Client: The target is a YopX protein domain-containing protein, possibly just one domain of it: MMRTFEFRAWDKRKHTYRTADTLFDSVFITPRGKVRVLEDGDIDTDDLSDMIDIETYTGIRDSSEKKKKIFEGDIVHFKSEMISGLGIVKWNEKTGAWEIDDIRPRTKKRGHRIYPFYPEAAYRVDGNVHENPELLEAKK

My starting binder is a nanobody, numbered sequentially along its chain: QVQLVESGGGLVQPGRSLRLSCAASGYDSSYLDVAWYRQAPGKQRELVASINWNGRTYYADSVKGRFTISRDNGKNTVYLQMNSLKPEDTAVYYCNVSGRDYWGQGTQVTVSS

Predicted starting complex, target first:
């Protein structure tokens, strides 16, 4: 099975996603993981990995009518028959798997939870860590 | 709103180490992009190191190999381990959420004989 590779690029200085993918404006990743920018037809040869976050498409679309693509850094609600949760989509480099990192506040009684993607669950993209910081607040 | 408080600065001799702490309250900092900055007298504030929401780290060239940024989710604290300190590292150090436009008091690091 051929896996589609797709990513989005958050520019920390401009505080926005770089979405253009044209002959004059784009973001690309070298084979060694350096992040480069094409801007107005000019390539910035500096490695911009400290200024641009690359967030990979998981290959999974959510359960909404729009079938939104789920990316690394998305905040997702999920629900199955047995469990529900709200968390951030992260790549676990040790297991080679996408996980949902529970964003609900830790308490004395509830520790940190990590969820895999369950085949039977419904998912909904509520936002992402950059554009929806209000979803990350620890209020009860 | 999240509150970030810097601590751990001091006066040390060249070649020694310090560990700075950035303690968060009111917010689980494990989901924040947190960065350490420094400002020497008469100079602009500069990025030293950062740790993103996903655990990726970045370092200024002047500190690579000597400084290590890390996060302790159990203590809601981000650390900057500064080894092999040089007089050029003398500055007030600040931690902040990346892109946020207001700053705390910082913590002074002075490296001299």

Where do they meet?

Consultant: Every structure and outcome here is a model's prediction, plausible but unverified by measurement. In CDR1, binder Tyr27 lies against target Leu136 and Glu137, and Tyr31 against target Ile88, Asp101, Ile103 and Leu136. In CDR2, Trp53 covers target Glu72, Gly73, Ile88, Lys90 and Val129, while Tyr58 rests on target Asp50. CDR3 reaches target His15 and Pro133. Each variant is compared with the reference, meaning the best design so far.

Client: Is Asp28Ile expected to enhance or reduce affinity?

Consultant: It is expected to enhance it. Neither side chain holds a steady target contact at this CDR1 position. Elsewhere, binder Leu32 gains packing on target Pro133 and Leu47 on target Lys12 and Arg13, while binder Tyr27 leaves target Glu137. Replacing a charge with a branched hydrophobic group may reseat the loop, but no direct contact explains the gain. This variant becomes the reference.

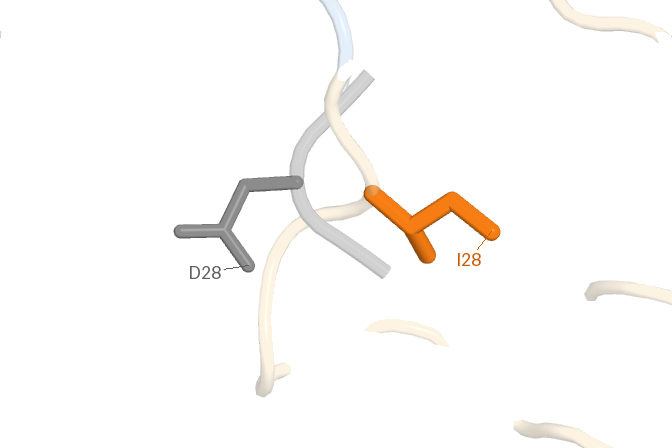
Asp28Ile with the old binder overlaid on the new pose, the old side chain gray and the new orange; target residues, blue in these close-ups, are too distant to appear. The close-ups each come from a single predicted structure, whose polar contacts are dashed; the text goes by what most predictions agree on, which may be fewer bonds.

Client: Should I prioritize Arg56Ser with Ser98Thr?

Consultant: Yes, predicted binding rises greatly. In CDR2, Arg56 forms a salt bridge with target Asp53, whereas the small serine hydrogen-bonds to both Asp53 and target Lys12. Arginine's charge may be unwelcome so near that lysine. The backbone of binder Thr57 also gains a bond to Lys12, though binder Asn52 loses its bond to Asp53.

In CDR3, Ser98 has a backbone hydrogen bond to target His15 and touches Pro133; threonine, with its extra methyl, packs against His15 instead. Neither edit can take sole credit, and both enter the reference.

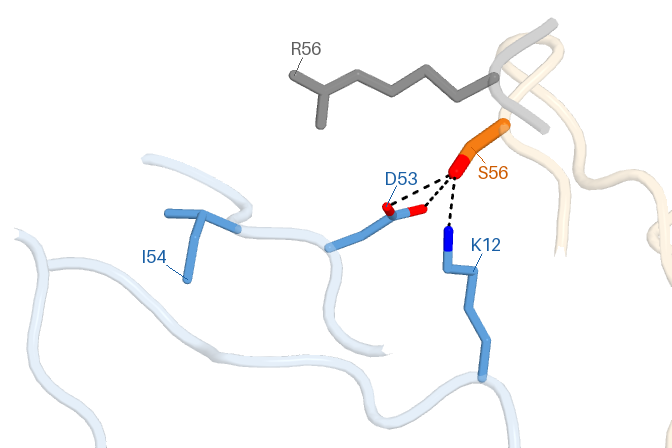
Arg56Ser beside target Lys12, Asp53 and Ile54.

Client: What is the net effect of Tyr31Trp with Asn54Arg?

Consultant: A large predicted loss in binding. Tryptophan keeps the packing on target Ile88 and Asp101, but loses target Ile103 and the hydrogen bonds that the reference's Tyr31 makes to target Lys90 and Asp101. In CDR2, Asn54 only grazes target Asp53, while arginine reaches a salt bridge with target Glu72 and bonds to the backbone of target Ile54. The missing tyrosine hydroxyl could matter, but this pair alone cannot assign blame.

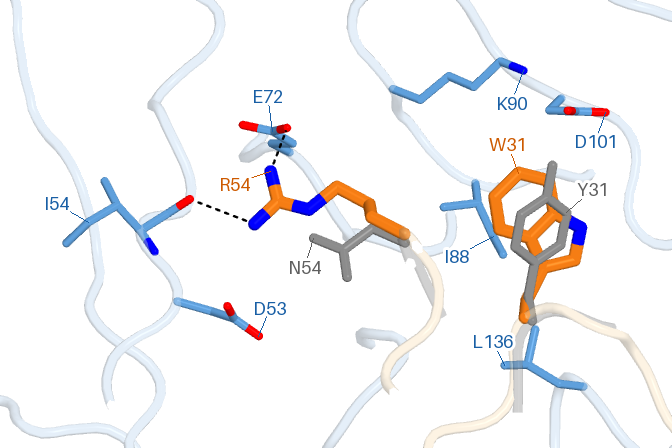
Tyr31Trp and Asn54Arg among target Asp53, Ile54, Glu72, Ile88, Lys90 and Asp101.

Client: How does Asn54Arg alone rank against the reference?

Consultant: Below it in predicted binding. Arginine makes the same links to target Glu72 and Ile54, and binder Asn52 regains target Asp53. However, binder Ser56 loses its bond to Asp53, Leu47 leaves target Arg13, and Tyr31 shifts from target Ile103 to Leu136. The long side chain may unsettle the fit by more than its salt bridge repays. The steeper fall with Tyr31Trp suggests that tryptophan carries its own cost.

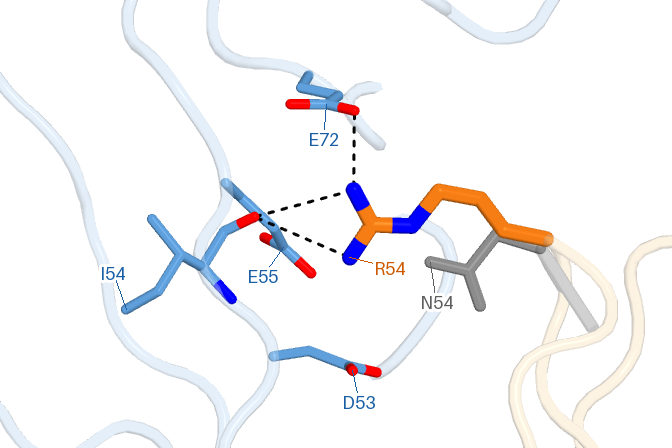
Asn54Arg near target Asp53, Ile54, Glu55 and Glu72.

Client: Tell me if Gly99Pro compromises binding.

Consultant: Yes, severely, according to the prediction. Gly99 in CDR3 only brushes target His15, and the proline variant has no reliable placement on the target. Glycine allows backbone shapes that proline forbids, so the loop may need that freedom or simply lack room.

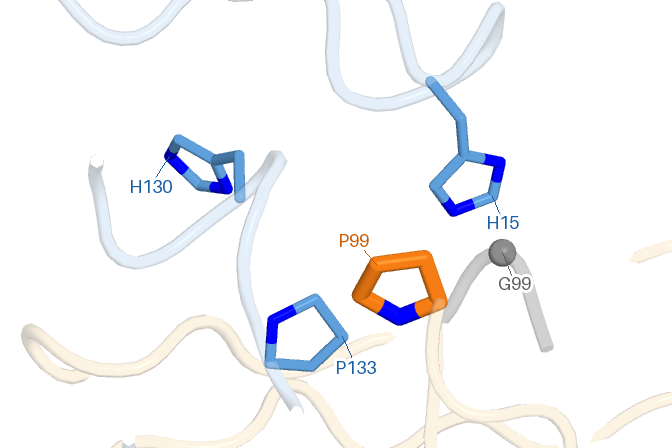
Gly99Pro near target His15, His130 and Pro133.

Client: Is Thr57Leu with Gly99Thr expected to enhance or reduce affinity?

Consultant: It is expected to reduce it sharply. Binder position 57 keeps its bond to target Lys12, which comes from the backbone. Thr99 adds packing on target Pro133, so lost contacts don't explain the fall. Together with the proline result, it suggests that position 99 prefers no side chain, though Leu57 may contribute. The reference stands.

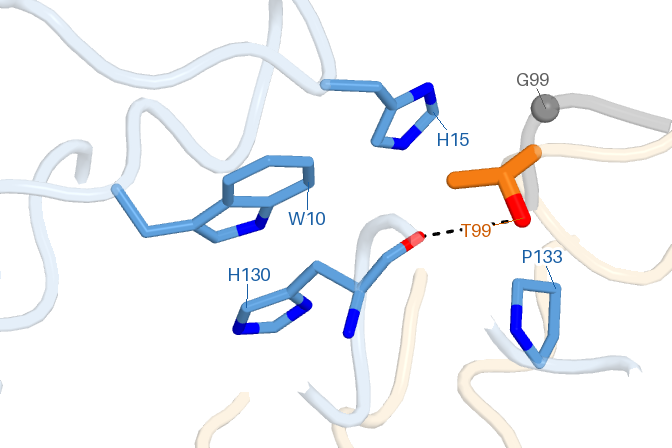
Gly99Thr with target Trp10, His15, His130 and Pro133.

Client: Should I prioritize Tyr58Asn?

Consultant: No, predicted binding falls steeply. In the reference, this CDR2 tyrosine lies against target Lys12, Arg13 and Met51. An aromatic ring suits methionine and the long carbon stems of lysine and arginine. Asparagine is probably too short and polar to cover them, and the variant's position on the target becomes uncertain.

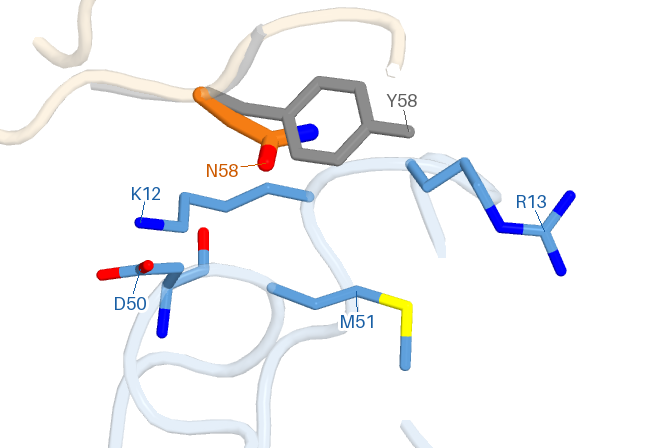
Tyr58Asn, overlaid on the earlier design's pose, by target Lys12, Arg13, Asp50 and Met51.

Client: What is the net effect of Tyr27Ser with Asp33Lys?

Consultant: A heavy loss in modelled binding, with no dependable pose. In the reference's CDR1, Tyr27 packs against target Ala138 and Asp33 hydrogen-bonds to target His130. Serine removes the ring, while lysine replaces a short hydrogen-bond acceptor with a long, positive donor. Either could be responsible.

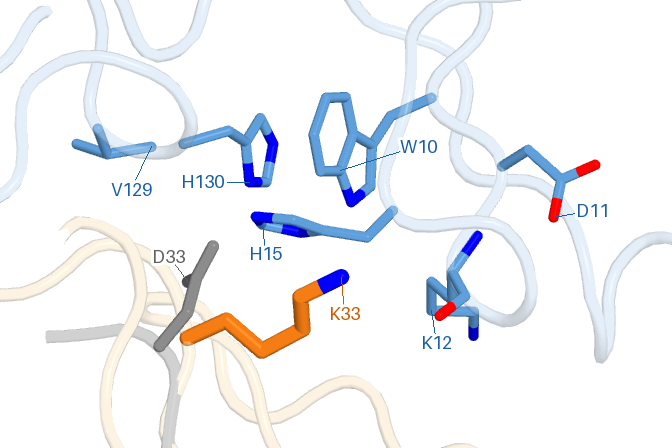
Asp33Lys, overlaid on the earlier design's pose, near target Trp10, Lys12, His15 and His130.

Client: Where does Tyr31Ser with Leu32Glu rank?

Consultant: Far below the reference in predicted binding, and it cannot be placed with confidence. Serine likely cannot span target Ile88, Lys90 and Asp101 as tyrosine does. Binder Leu32 sits against target Pro133, Leu136 and Glu137, so glutamate would bring a negative charge to a largely nonpolar patch beside another acid. Their separate costs are unknown.

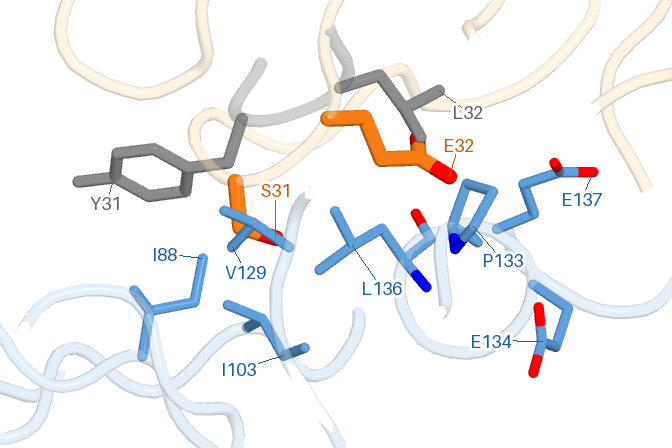
Tyr31Ser and Leu32Glu, overlaid on the earlier design's pose, near target Ile88, Ile103, Pro133, Leu136 and Glu137.

Client: Does Tyr31Met with Thr98Ser compromise binding?

Consultant: Yes, it is predicted to weaken it. Methionine still packs on target Ile88 and Asp101, but gives up target Ile103 and the hydrogen bonds to Lys90 and Asp101, much as tryptophan does. Back at serine, binder position 98 hardly reaches target His15. This fits roles for both the tyrosine hydroxyl and the threonine methyl, without isolating either.

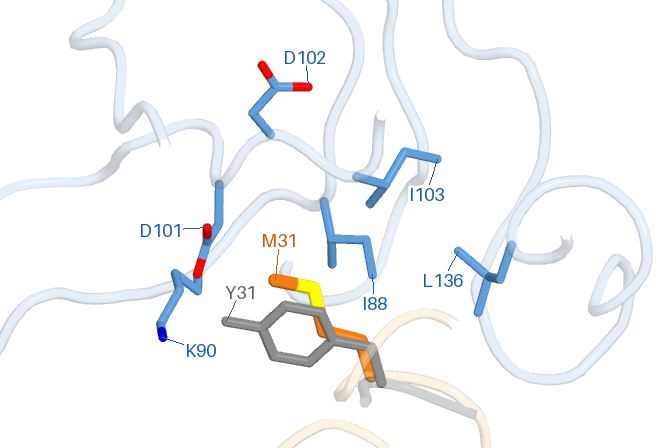
Tyr31Met among target Ile88, Lys90, Asp101, Ile103 and Leu136.

Client: Would you expect Tyr58Lys with Gly99Leu to enhance or reduce affinity?

Consultant: I expect a large reduction, and no trustworthy pose emerges. Lysine replaces the ring with a positive charge facing target Lys12 and Arg13, while leucine adds bulk where glycine skims target His15. Both positions already look sensitive, so either edit might suffice.

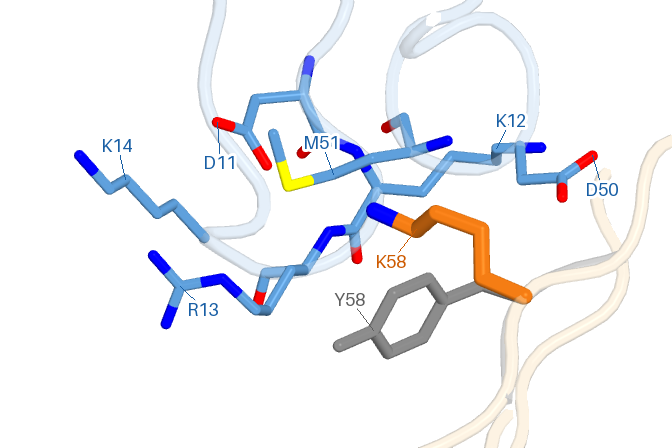
Tyr58Lys, overlaid on the earlier design's pose, by target Lys12, Arg13, Asp50 and Met51.

Client: Should I prioritize Tyr58Arg with Arg100Tyr?

Consultant: No, computed binding drops greatly, again without a settled pose. Arginine offers a flat group at binder position 58, but its charge probably suits target Lys12 and Arg13 poorly. In CDR3, Arg100 forms a salt bridge with target Glu137, which neutral tyrosine cannot reproduce. The two effects can't be separated.

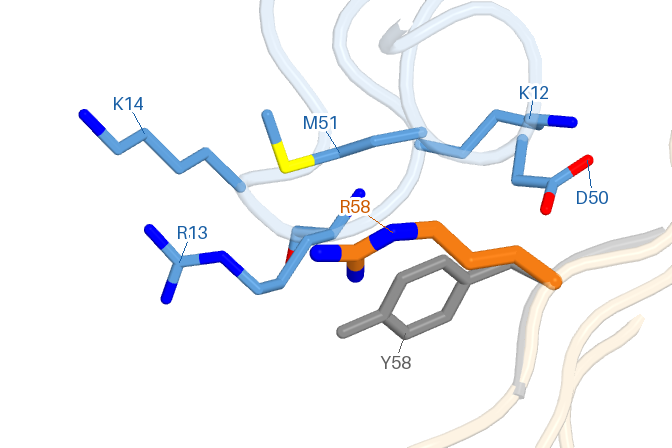
Tyr58Arg, overlaid on the earlier design's pose, near target Lys12, Arg13, Lys14 and Met51.

Client: What is the net effect of Trp53Lys?

Consultant: A large predicted loss in binding. The binder's broad indole ring spreads over target Glu72, Gly73, Ile88, Lys90 and Val129. Lysine might pair with Glu72, but it is thin, flexible and charged like Lys90. The variant finds no convincing seat, which suggests that the ring anchors CDR2.

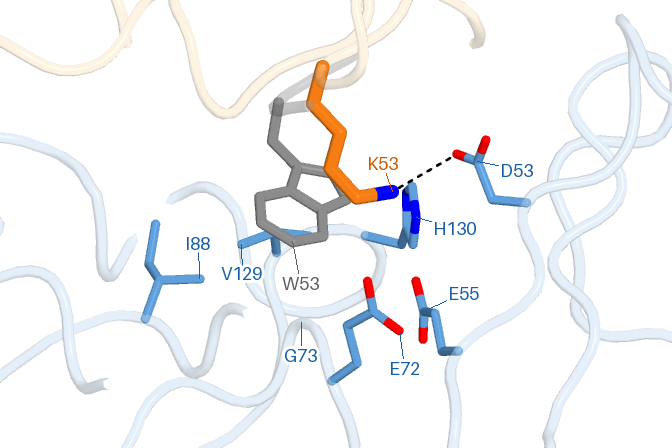
Trp53Lys near target Glu72, Gly73, Ile88 and Val129.

Client: How does Tyr27Phe with Leu32Val rank?

Consultant: Above the reference in predicted binding. Phenylalanine keeps the contact with target Ala138 and adds target Arg104 and Pro105. The smaller Val32 retains target Leu136 but lets go of Pro133 and Glu137. Meanwhile, binder Ile28 comes to pack on Leu136 and Glu137, and framework Val2 on Glu137, although binder Tyr31 leaves target Ile103. Trimming both side chains may let CDR1 settle more snugly, but the credit belongs to the pair. Both edits join the reference.

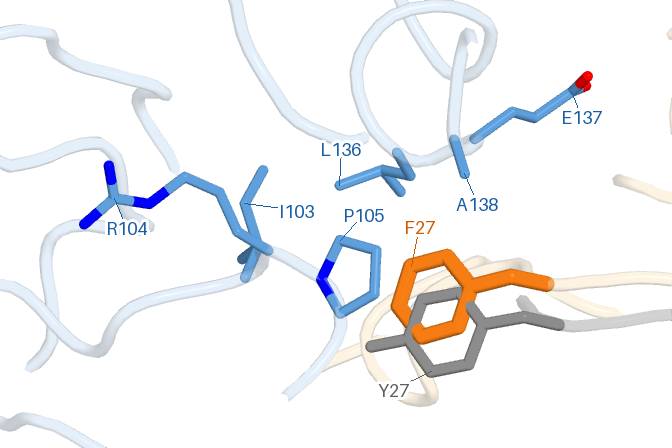
Tyr27Phe among target Arg104, Pro105, Leu136, Glu137 and Ala138.

Client: Tell me if Asn54Arg compromises binding in this new reference.

Consultant: Yes, and the predicted loss is large. Arginine again pairs with target Glu72, now also packing against it, and bonds to the backbone of target Ile54. Binder Phe27 gains target Glu137 and Arg100 gains target Pro133, but binder Val2 loses its backbone bond to Glu137. These distant changes hint at a shifted fit, though the contacts don't account for so large a drop. Asn54 stays.

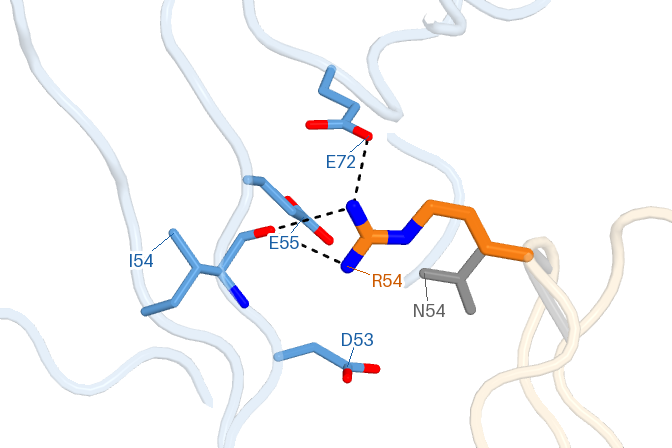
Asn54Arg beside target Asp53, Ile54, Glu55 and Glu72.

Client: Which design is best overall?

Consultant: The one carrying Tyr27Phe, Asp28Ile, Leu32Val, Arg56Ser and Ser98Thr. Its interface is confidently modelled, and it is predicted to bind far better than the start: QVQLVESGGGLVQPGRSLRLSCAASGFISSYVDVAWYRQAPGKQRELVASINWNGSTYYADSVKGRFTISRDNGKNTVYLQMNSLKPEDTAVYYCNVTGRDYWGQGTQVTVSS

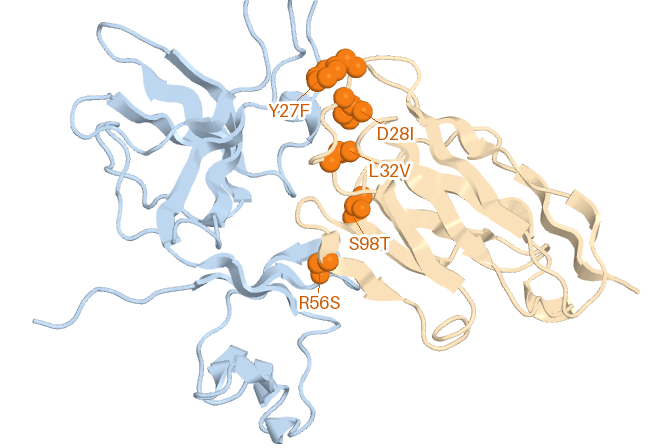
The final complex, with the target pale blue, the binder pale orange and side chains that differ from the start as orange spheres.

Client: So what does this target want from a binder?

Consultant: The predictions favor aromatic anchors: binder Trp53 over the target surface around Ile88 and Val129, Tyr58 against target Lys12 and Arg13, and Tyr31 bonding to target Lys90 and Asp101. They favor nonpolar Phe27, Ile28 and Val32 in CDR1, facing the target around Pro105 and Leu136 to Ala138.

The best design also has a small hydroxyl side chain at binder 56, linking target Lys12 and Asp53, and threonine at 98 against target His15. It keeps binder Asp33 on target His130 and Arg100 on target Glu137, though edits at those two positions come only in pairs.

The predictions argue against replacing the anchor rings with small or charged groups, and probably against charge at binder 32 or any side chain at 99. They also disfavor arginine at binder 54, where even a new salt bridge comes with weaker modelled binding.